# Tuning an antibody Fv against a bacterial ABM domain-containing protein

The target is a bacterial ABM domain-containing protein.

Target sequence: MFARVITVHAQPGKIDEAATVYRDSIIPAAKNQKGFKDAMLLTDPVTGKGISVTLWETEADQKASEASGYVSQQLAKIVPLLAGPPVRESFVVSAKG

Starting Fv, with each chain numbered sequentially: VH: QVQLTESGPGLVAPSQSLSITCTVSGFDFSGALFHWVRQPPGKGLEWLVVIWANGSTYYNSALKSRLSISKDNSKSQVFLKMNSLQTDDTAMYYCARRLYMDYWGQGTTLTVSS VL: DIELTQSPATLSVTPGDSVSLSCRASQSEGSFFHWYQQKSHESPRLLIKYTSTLESGIPSRFSGSGSGTDFTLSINSVETEDFGMYFCQQSDFSLSTFGGGTKLEIK

Every structure and change in binding described here is a computed prediction, not a measurement.

## The aromatic residues of CDR-H2 and the light chain

Q: With the starting Fv as the template, what do heavy-chain Trp52Ser and light-chain Phe93Met do?

A: The mutant underperforms badly in silico. In the template, Trp52 lies against the target's Ala83-Gly84-Pro85 loop, while Phe93 contacts target Leu75, Val79, Pro85 and Pro86. Replacing both rings probably removes much of the nonpolar contact, but the mutant cannot be placed reliably on the target, and neither substitution is tested alone.

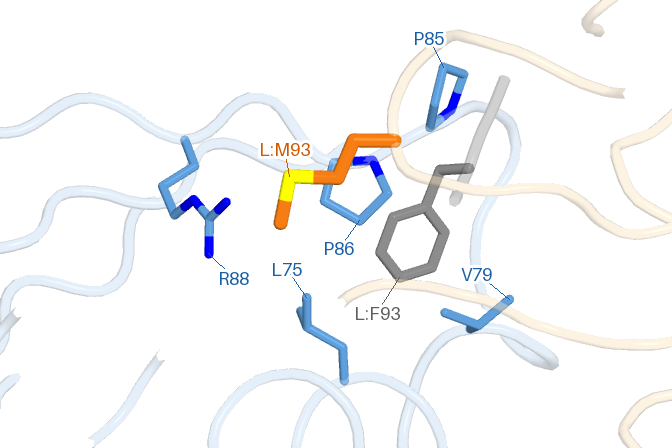
Light-chain Phe93Met near target Leu75, Val79, Pro85 and Pro86, with the old side chain gray, the new one orange and target residues blue. Each close-up shows one of several predicted models, with close polar atoms joined by dashes; the description keeps to bonds found in a majority of the models.

Q: What about heavy-chain Tyr58Phe with light-chain Phe32His and Phe93Glu?

A: This mutant comes out behind in the prediction. Heavy-chain Phe58 still meets target Pro85, and light-chain His32 adds a hydrogen bond to the backbone of target Ser72. Light-chain Glu93 gains a salt bridge to target Arg88 but gives up Leu75, Val79 and Pro85. The new polar bonds may not repay that hydrophobic loss.

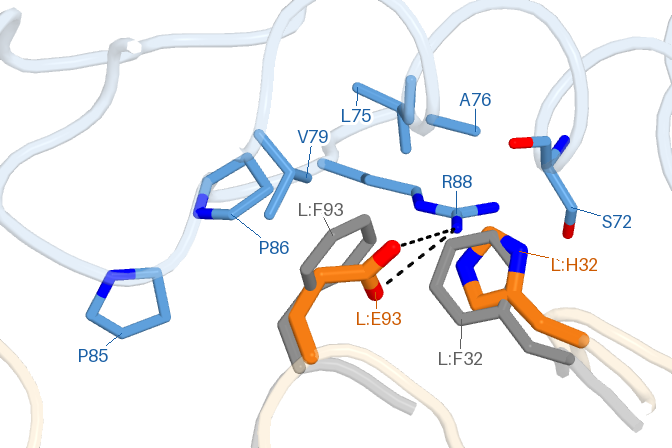
Light-chain Phe93Glu and Phe32His with target Ser72, Leu75, Pro86 and Arg88.

Q: How does heavy-chain Trp52Met fare alone?

A: It falls far behind the template in silico, and no dependable complex emerges. Methionine is hydrophobic too, so the target's Ala83-Pro85 stretch seems to need something more, probably tryptophan's broad, flat face. Target Gly84 has no side chain, leaving backbone open for a ring to cover.

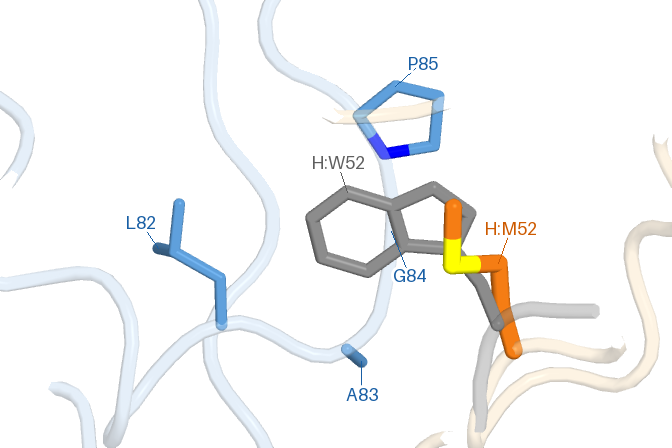
Heavy-chain Trp52Met beside target Leu82, Ala83, Gly84 and Pro85.

Q: What happens with the larger ring of light-chain Phe93Trp?

A: The mutant underperforms in silico. Tryptophan reaches the same target residues as phenylalanine, namely Leu75, Val79, Pro85 and Pro86, so the contacts do not explain the drop.

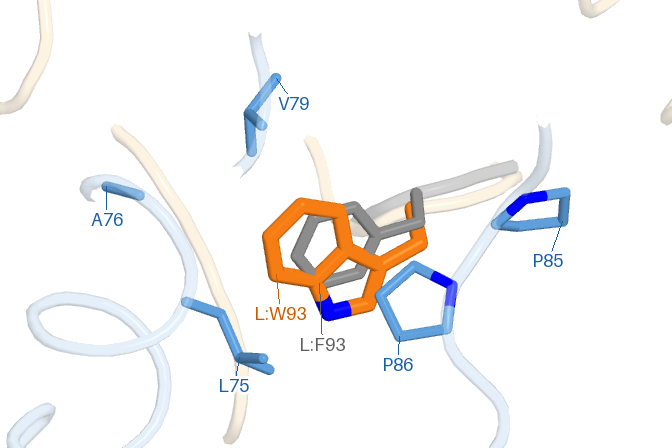
Light-chain Phe93Trp among target Leu75, Val79, Pro85 and Pro86.

Q: And heavy-chain Trp52Val paired with light-chain Tyr50Phe?

A: The prediction puts this pair far behind. Light-chain Tyr50 normally rests on target Ala76, but the mutant's binding geometry is too uncertain to read. Losing the heavy-chain tryptophan is the likelier cause, since the methionine substitution there has a similar effect by itself.

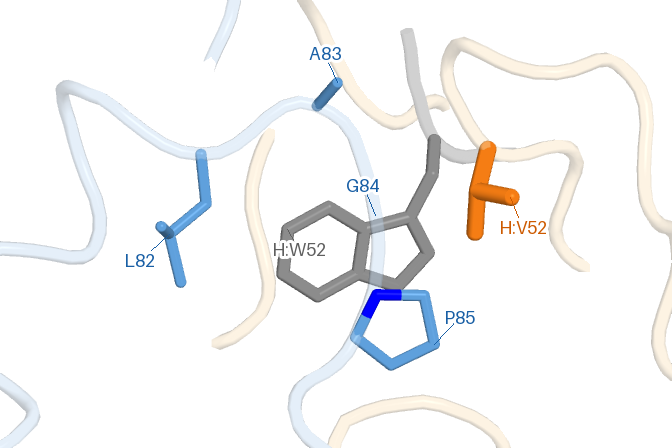
Heavy-chain Trp52Val next to the target's Leu82-Pro85 loop.

## CDR-L1 beside target Glu66, Ser72 and Arg88

Q: What follows from light-chain Gly30Ile and Tyr50Leu?

A: The mutant draws level with the template in the prediction. Gly30 only grazes target Ser72, whereas Ile30 reaches target Glu66 and Arg88. Leu50 keeps the contact with target Ala76, and light-chain Glu29 no longer sits near the like-charged Glu66. These changes bring no net gain, and the template stays.

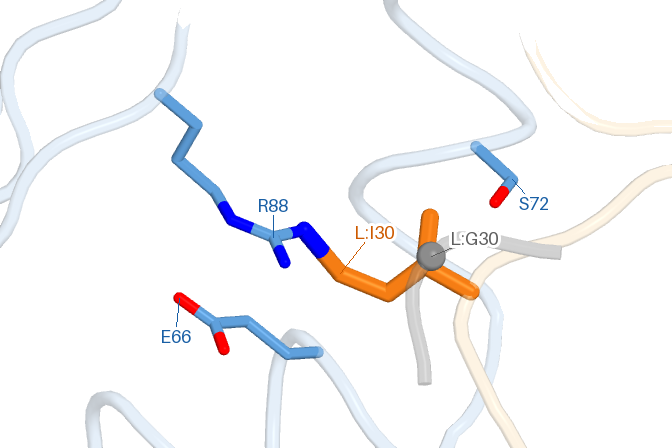
Light-chain Gly30Ile with target Glu66, Ser72 and Arg88.

Q: Does a charge at that position, light-chain Gly30Asp, change the picture?

A: It performs about the same in silico and is not kept. Asp30 forms a salt bridge with target Arg88, hydrogen-bonds to target Ser72 and touches target Glu66, which is again clear of light-chain Glu29. The cost of stripping water from a carboxylate may cancel the new bonds.

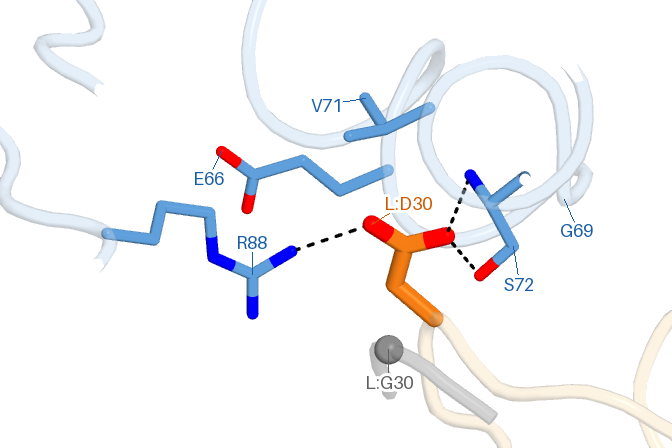
Light-chain Gly30Asp amid target Glu66, Val71, Ser72 and Arg88.

## Around the target's Ala83-Pro86 loop and Val79

Q: How do heavy-chain Trp52Arg and Ser56Thr do alongside light-chain Ser31Ala?

A: Together they underperform by a wide margin in silico. In the template, heavy-chain Ser56 brushes target Pro85 and the backbone of light-chain Ser31 hydrogen-bonds to target Ser72. The mutant has no trustworthy bound structure, like every earlier one lacking heavy-chain Trp52, which points to that loss.

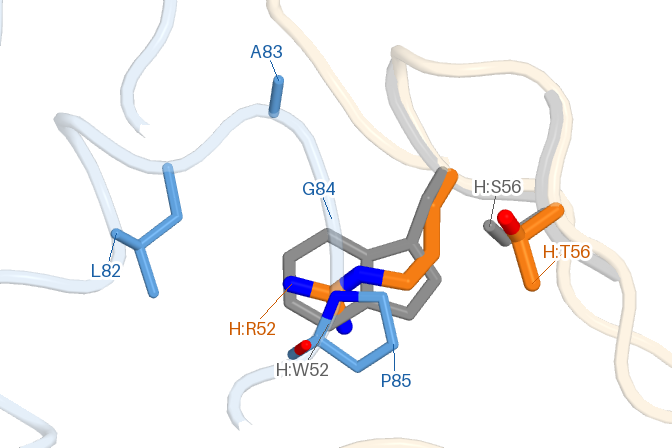
Heavy-chain Trp52Arg and Ser56Thr, overlaid on the template's pose, by target Leu82 to Pro85.

Q: What does heavy-chain Tyr58His do?

A: Predicted binding is essentially unchanged, so the template stands. The smaller ring hardly reaches target Pro85, and light-chain Phe93 also loses its contact with that proline. These particular contacts appear to have some slack.

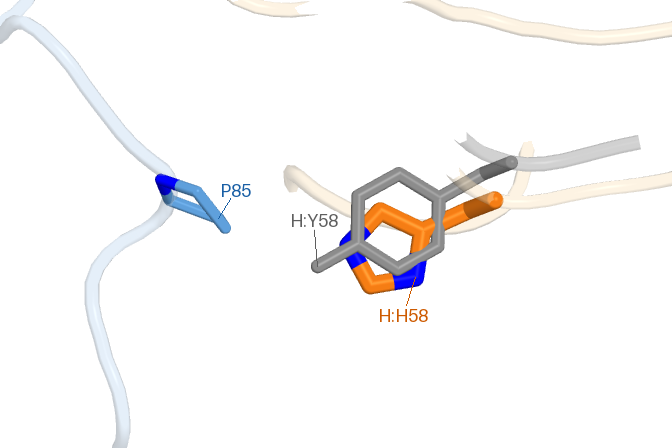
Heavy-chain Tyr58His beside target Pro85.

Q: And the nearby substitution, heavy-chain Ser56Asn?

A: It ties with the template in silico and is left aside. Asparagine settles against target Pro85, which serine only skims, but heavy-chain Leu99 loses contact with target Val79. The gain and the loss may offset each other.

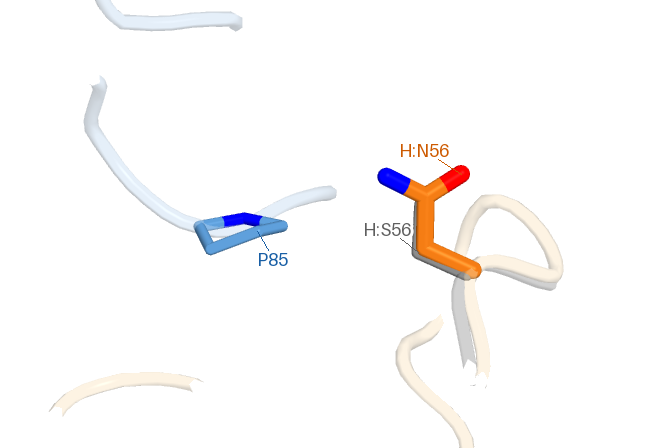
Heavy-chain Ser56Asn near target Pro85.

Q: What comes of combining heavy-chain Ala53Val with light-chain Ser31Gly and Phe93Trp?

A: The mutant comes out about even in the prediction and is not adopted. Heavy-chain Val53 keeps the backbone hydrogen bond to target Ala83 and adds contact with target Gln11. In the light chain, Gly31 loses the hydrogen bond to target Ser72, Trp93 misses target Val79 and Pro85, and Glu29 is no longer near target Glu66. Since Phe93Trp alone underperforms, its companions apparently compensate.

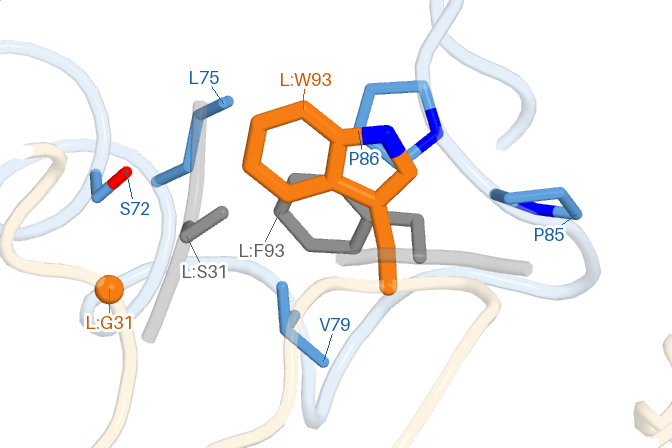
Light-chain Phe93Trp and Ser31Gly with target Ser72, Leu75, Val79 and Pro86.

Q: How does CDR-H3 respond to heavy-chain Leu99Tyr?

A: The prediction places the mutant behind. Leucine sits against target Val79, while tyrosine makes only glancing contact. Its polar hydroxyl may be a poor match for this hydrophobic spot.

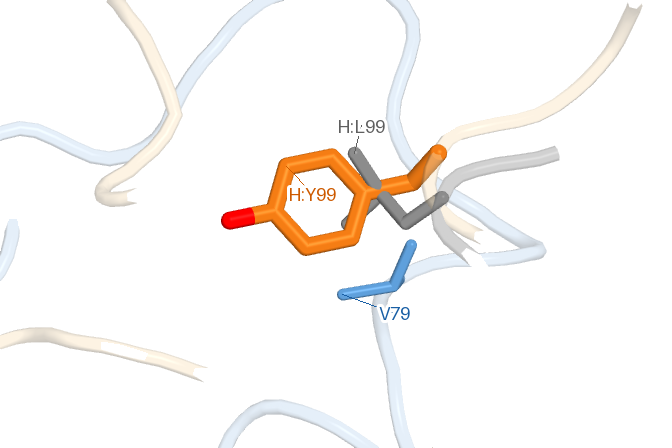
Heavy-chain Leu99Tyr by target Val79.

Q: What does heavy-chain Ser56Thr do by itself?

A: It outperforms the template in silico and takes its place. Threonine keeps the hydroxyl and adds a methyl group, turning a marginal touch on target Pro85 into real packing. Unlike asparagine, it does so with the heavy-chain Leu99 contact to target Val79 intact, which may explain the difference.

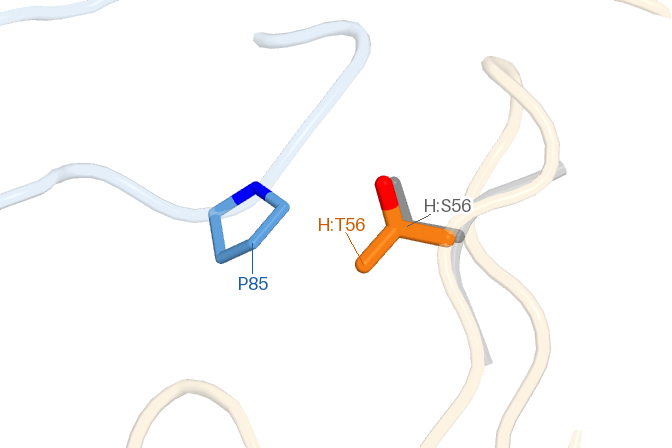
Heavy-chain Ser56Thr next to target Pro85.

## The target's helical face and neighbouring loops

Q: On the Thr56 template, what do light-chain Glu29Pro, Ser31Pro and Phe32Arg do?

A: They come out far behind in the prediction. Pro29 removes the like charge near target Glu66, and Pro31 contacts target Ser72. Arg32 hydrogen-bonds to that serine but loses phenylalanine's packing against target Ser72 and Ala76. The lost ring, a loop constrained by prolines, or both could be responsible.

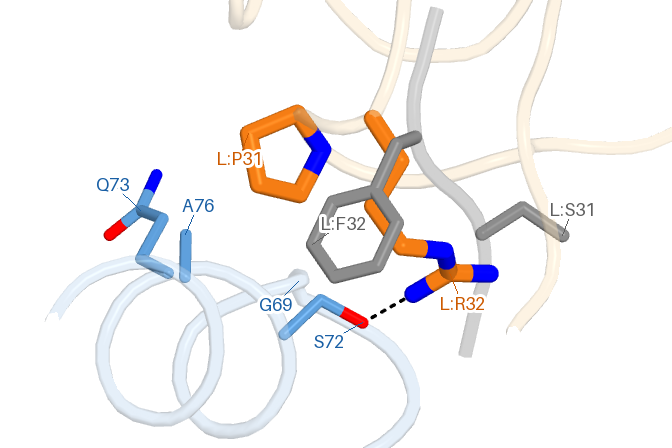
Light-chain Phe32Arg and Ser31Pro with target Gly69, Ser72, Gln73 and Ala76.

Q: What about heavy-chain Asn54Asp and Leu99Phe with light-chain Gly30Leu?

A: This mutant comes out ahead in the prediction, and all three substitutions join the template. Heavy-chain Asp54 preserves the packing and backbone hydrogen bond with target Ala83. Heavy-chain Phe99 stays on target Val79, as tyrosine does not. Light-chain Leu30 gains contact with target Val71 and Arg88, though light-chain Phe93 loses target Pro85. Added hydrophobic surface is a plausible reason, but no single substitution can be credited.

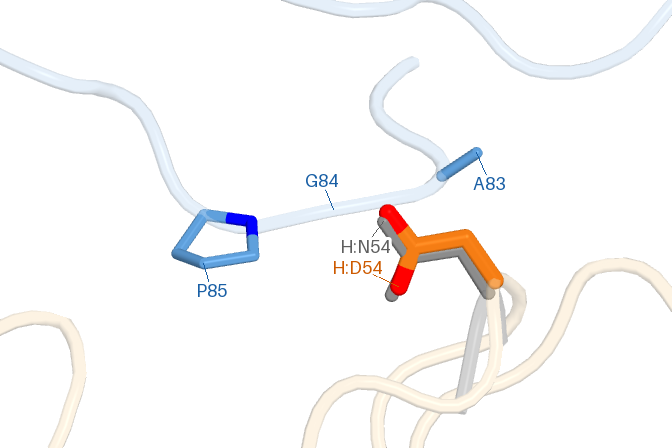
Heavy-chain Asn54Asp beside target Ala83, Gly84 and Pro85.

Q: How do heavy-chain Gly31Asn and light-chain Asp92Thr fare?

A: The pair outperforms the template in silico and is carried forward. Heavy-chain Asn31 keeps glycine's backbone hydrogen bond to target Gln11 and now packs against it too. Light-chain position 92 has no stable target contact before or after. The Gln11 packing is the visible gain, though removing the aspartate's charge could matter indirectly.

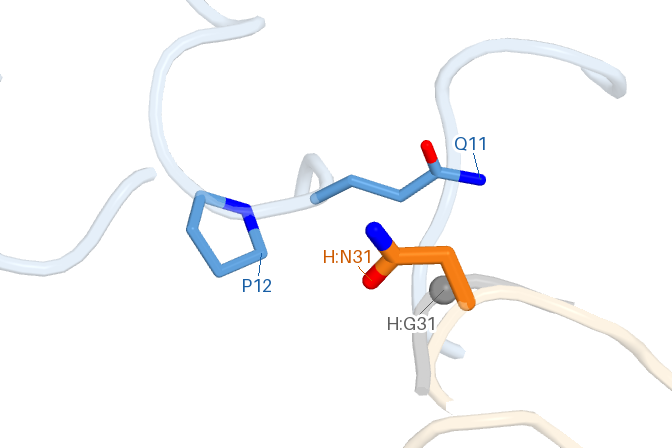
Heavy-chain Gly31Asn with target Gln11 and Pro12.

Q: What happens with heavy-chain Tyr58Arg and light-chain Phe93Tyr?

A: The mutant underperforms heavily in silico. Heavy-chain Arg58 retains little contact with target Pro85, and light-chain Tyr93 keeps target Leu75 and Pro86 but loses Val79. Heavy-chain Tyr58His loosens the same Pro85 contact without penalty, so arginine's charge or the hydroxyl at light-chain 93 is a likelier cause.

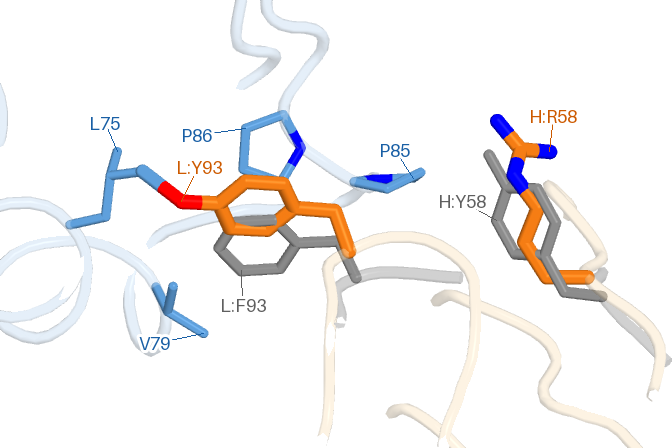
Light-chain Phe93Tyr and heavy-chain Tyr58Arg with target Leu75, Val79, Pro85 and Pro86.

## The interface as a whole

The best design carries heavy-chain Gly31Asn, Asn54Asp, Ser56Thr and Leu99Phe, with light-chain Gly30Leu and Asp92Thr. It comes out far ahead of the starting Fv in the prediction, and its interface is modelled with confidence.

Final Fv: VH: QVQLTESGPGLVAPSQSLSITCTVSGFDFSNALFHWVRQPPGKGLEWLVVIWADGTTYYNSALKSRLSISKDNSKSQVFLKMNSLQTDDTAMYYCARRFYMDYWGQGTTLTVSS VL: DIELTQSPATLSVTPGDSVSLSCRASQSELSFFHWYQQKSHESPRLLIKYTSTLESGIPSRFSGSGSGTDFTLSINSVETEDFGMYFCQQSTFSLSTFGGGTKLEIK

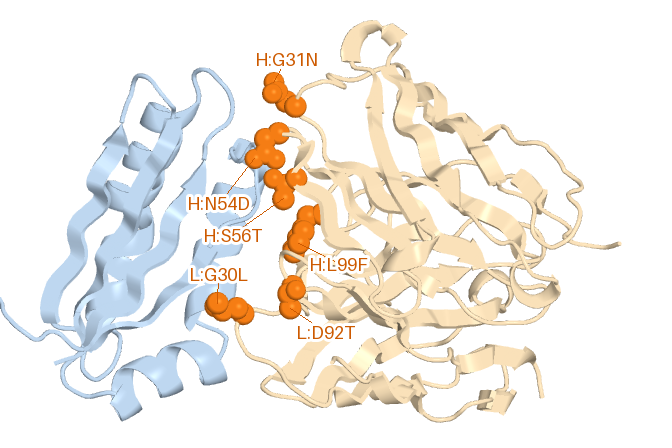
The final complex, with the target pale blue, the binder pale orange and side chains that differ from the start as orange spheres.

The predictions favor a binder that covers the target's Ala83-Pro86 loop and neighbouring Leu75 and Val79 with nonpolar surface. Heavy-chain 52 calls for tryptophan, since every mutant without it falls far behind. Light-chain 93 does best as phenylalanine. The backbone of heavy-chain 53 and 54 hydrogen-bonds to target Ala83 with each side chain tried, and threonine at heavy-chain 56, against target Pro85, is the only gain traced to a single substitution.

Favored in combination are phenylalanine at heavy-chain 99 on target Val79, leucine at light-chain 30 by target Val71 and Arg88, and asparagine at heavy-chain 31 on target Gln11. Heavy-chain 58 tolerates histidine as well as tyrosine.

The predictions argue against placing hydroxyls or charges on the target's Leu75-Val79 patch, and against combining CDR-L1 prolines with the loss of light-chain Phe32. Neither mutant with a salt bridge to target Arg88 comes out ahead, so close packing looks more promising here than added charge pairs.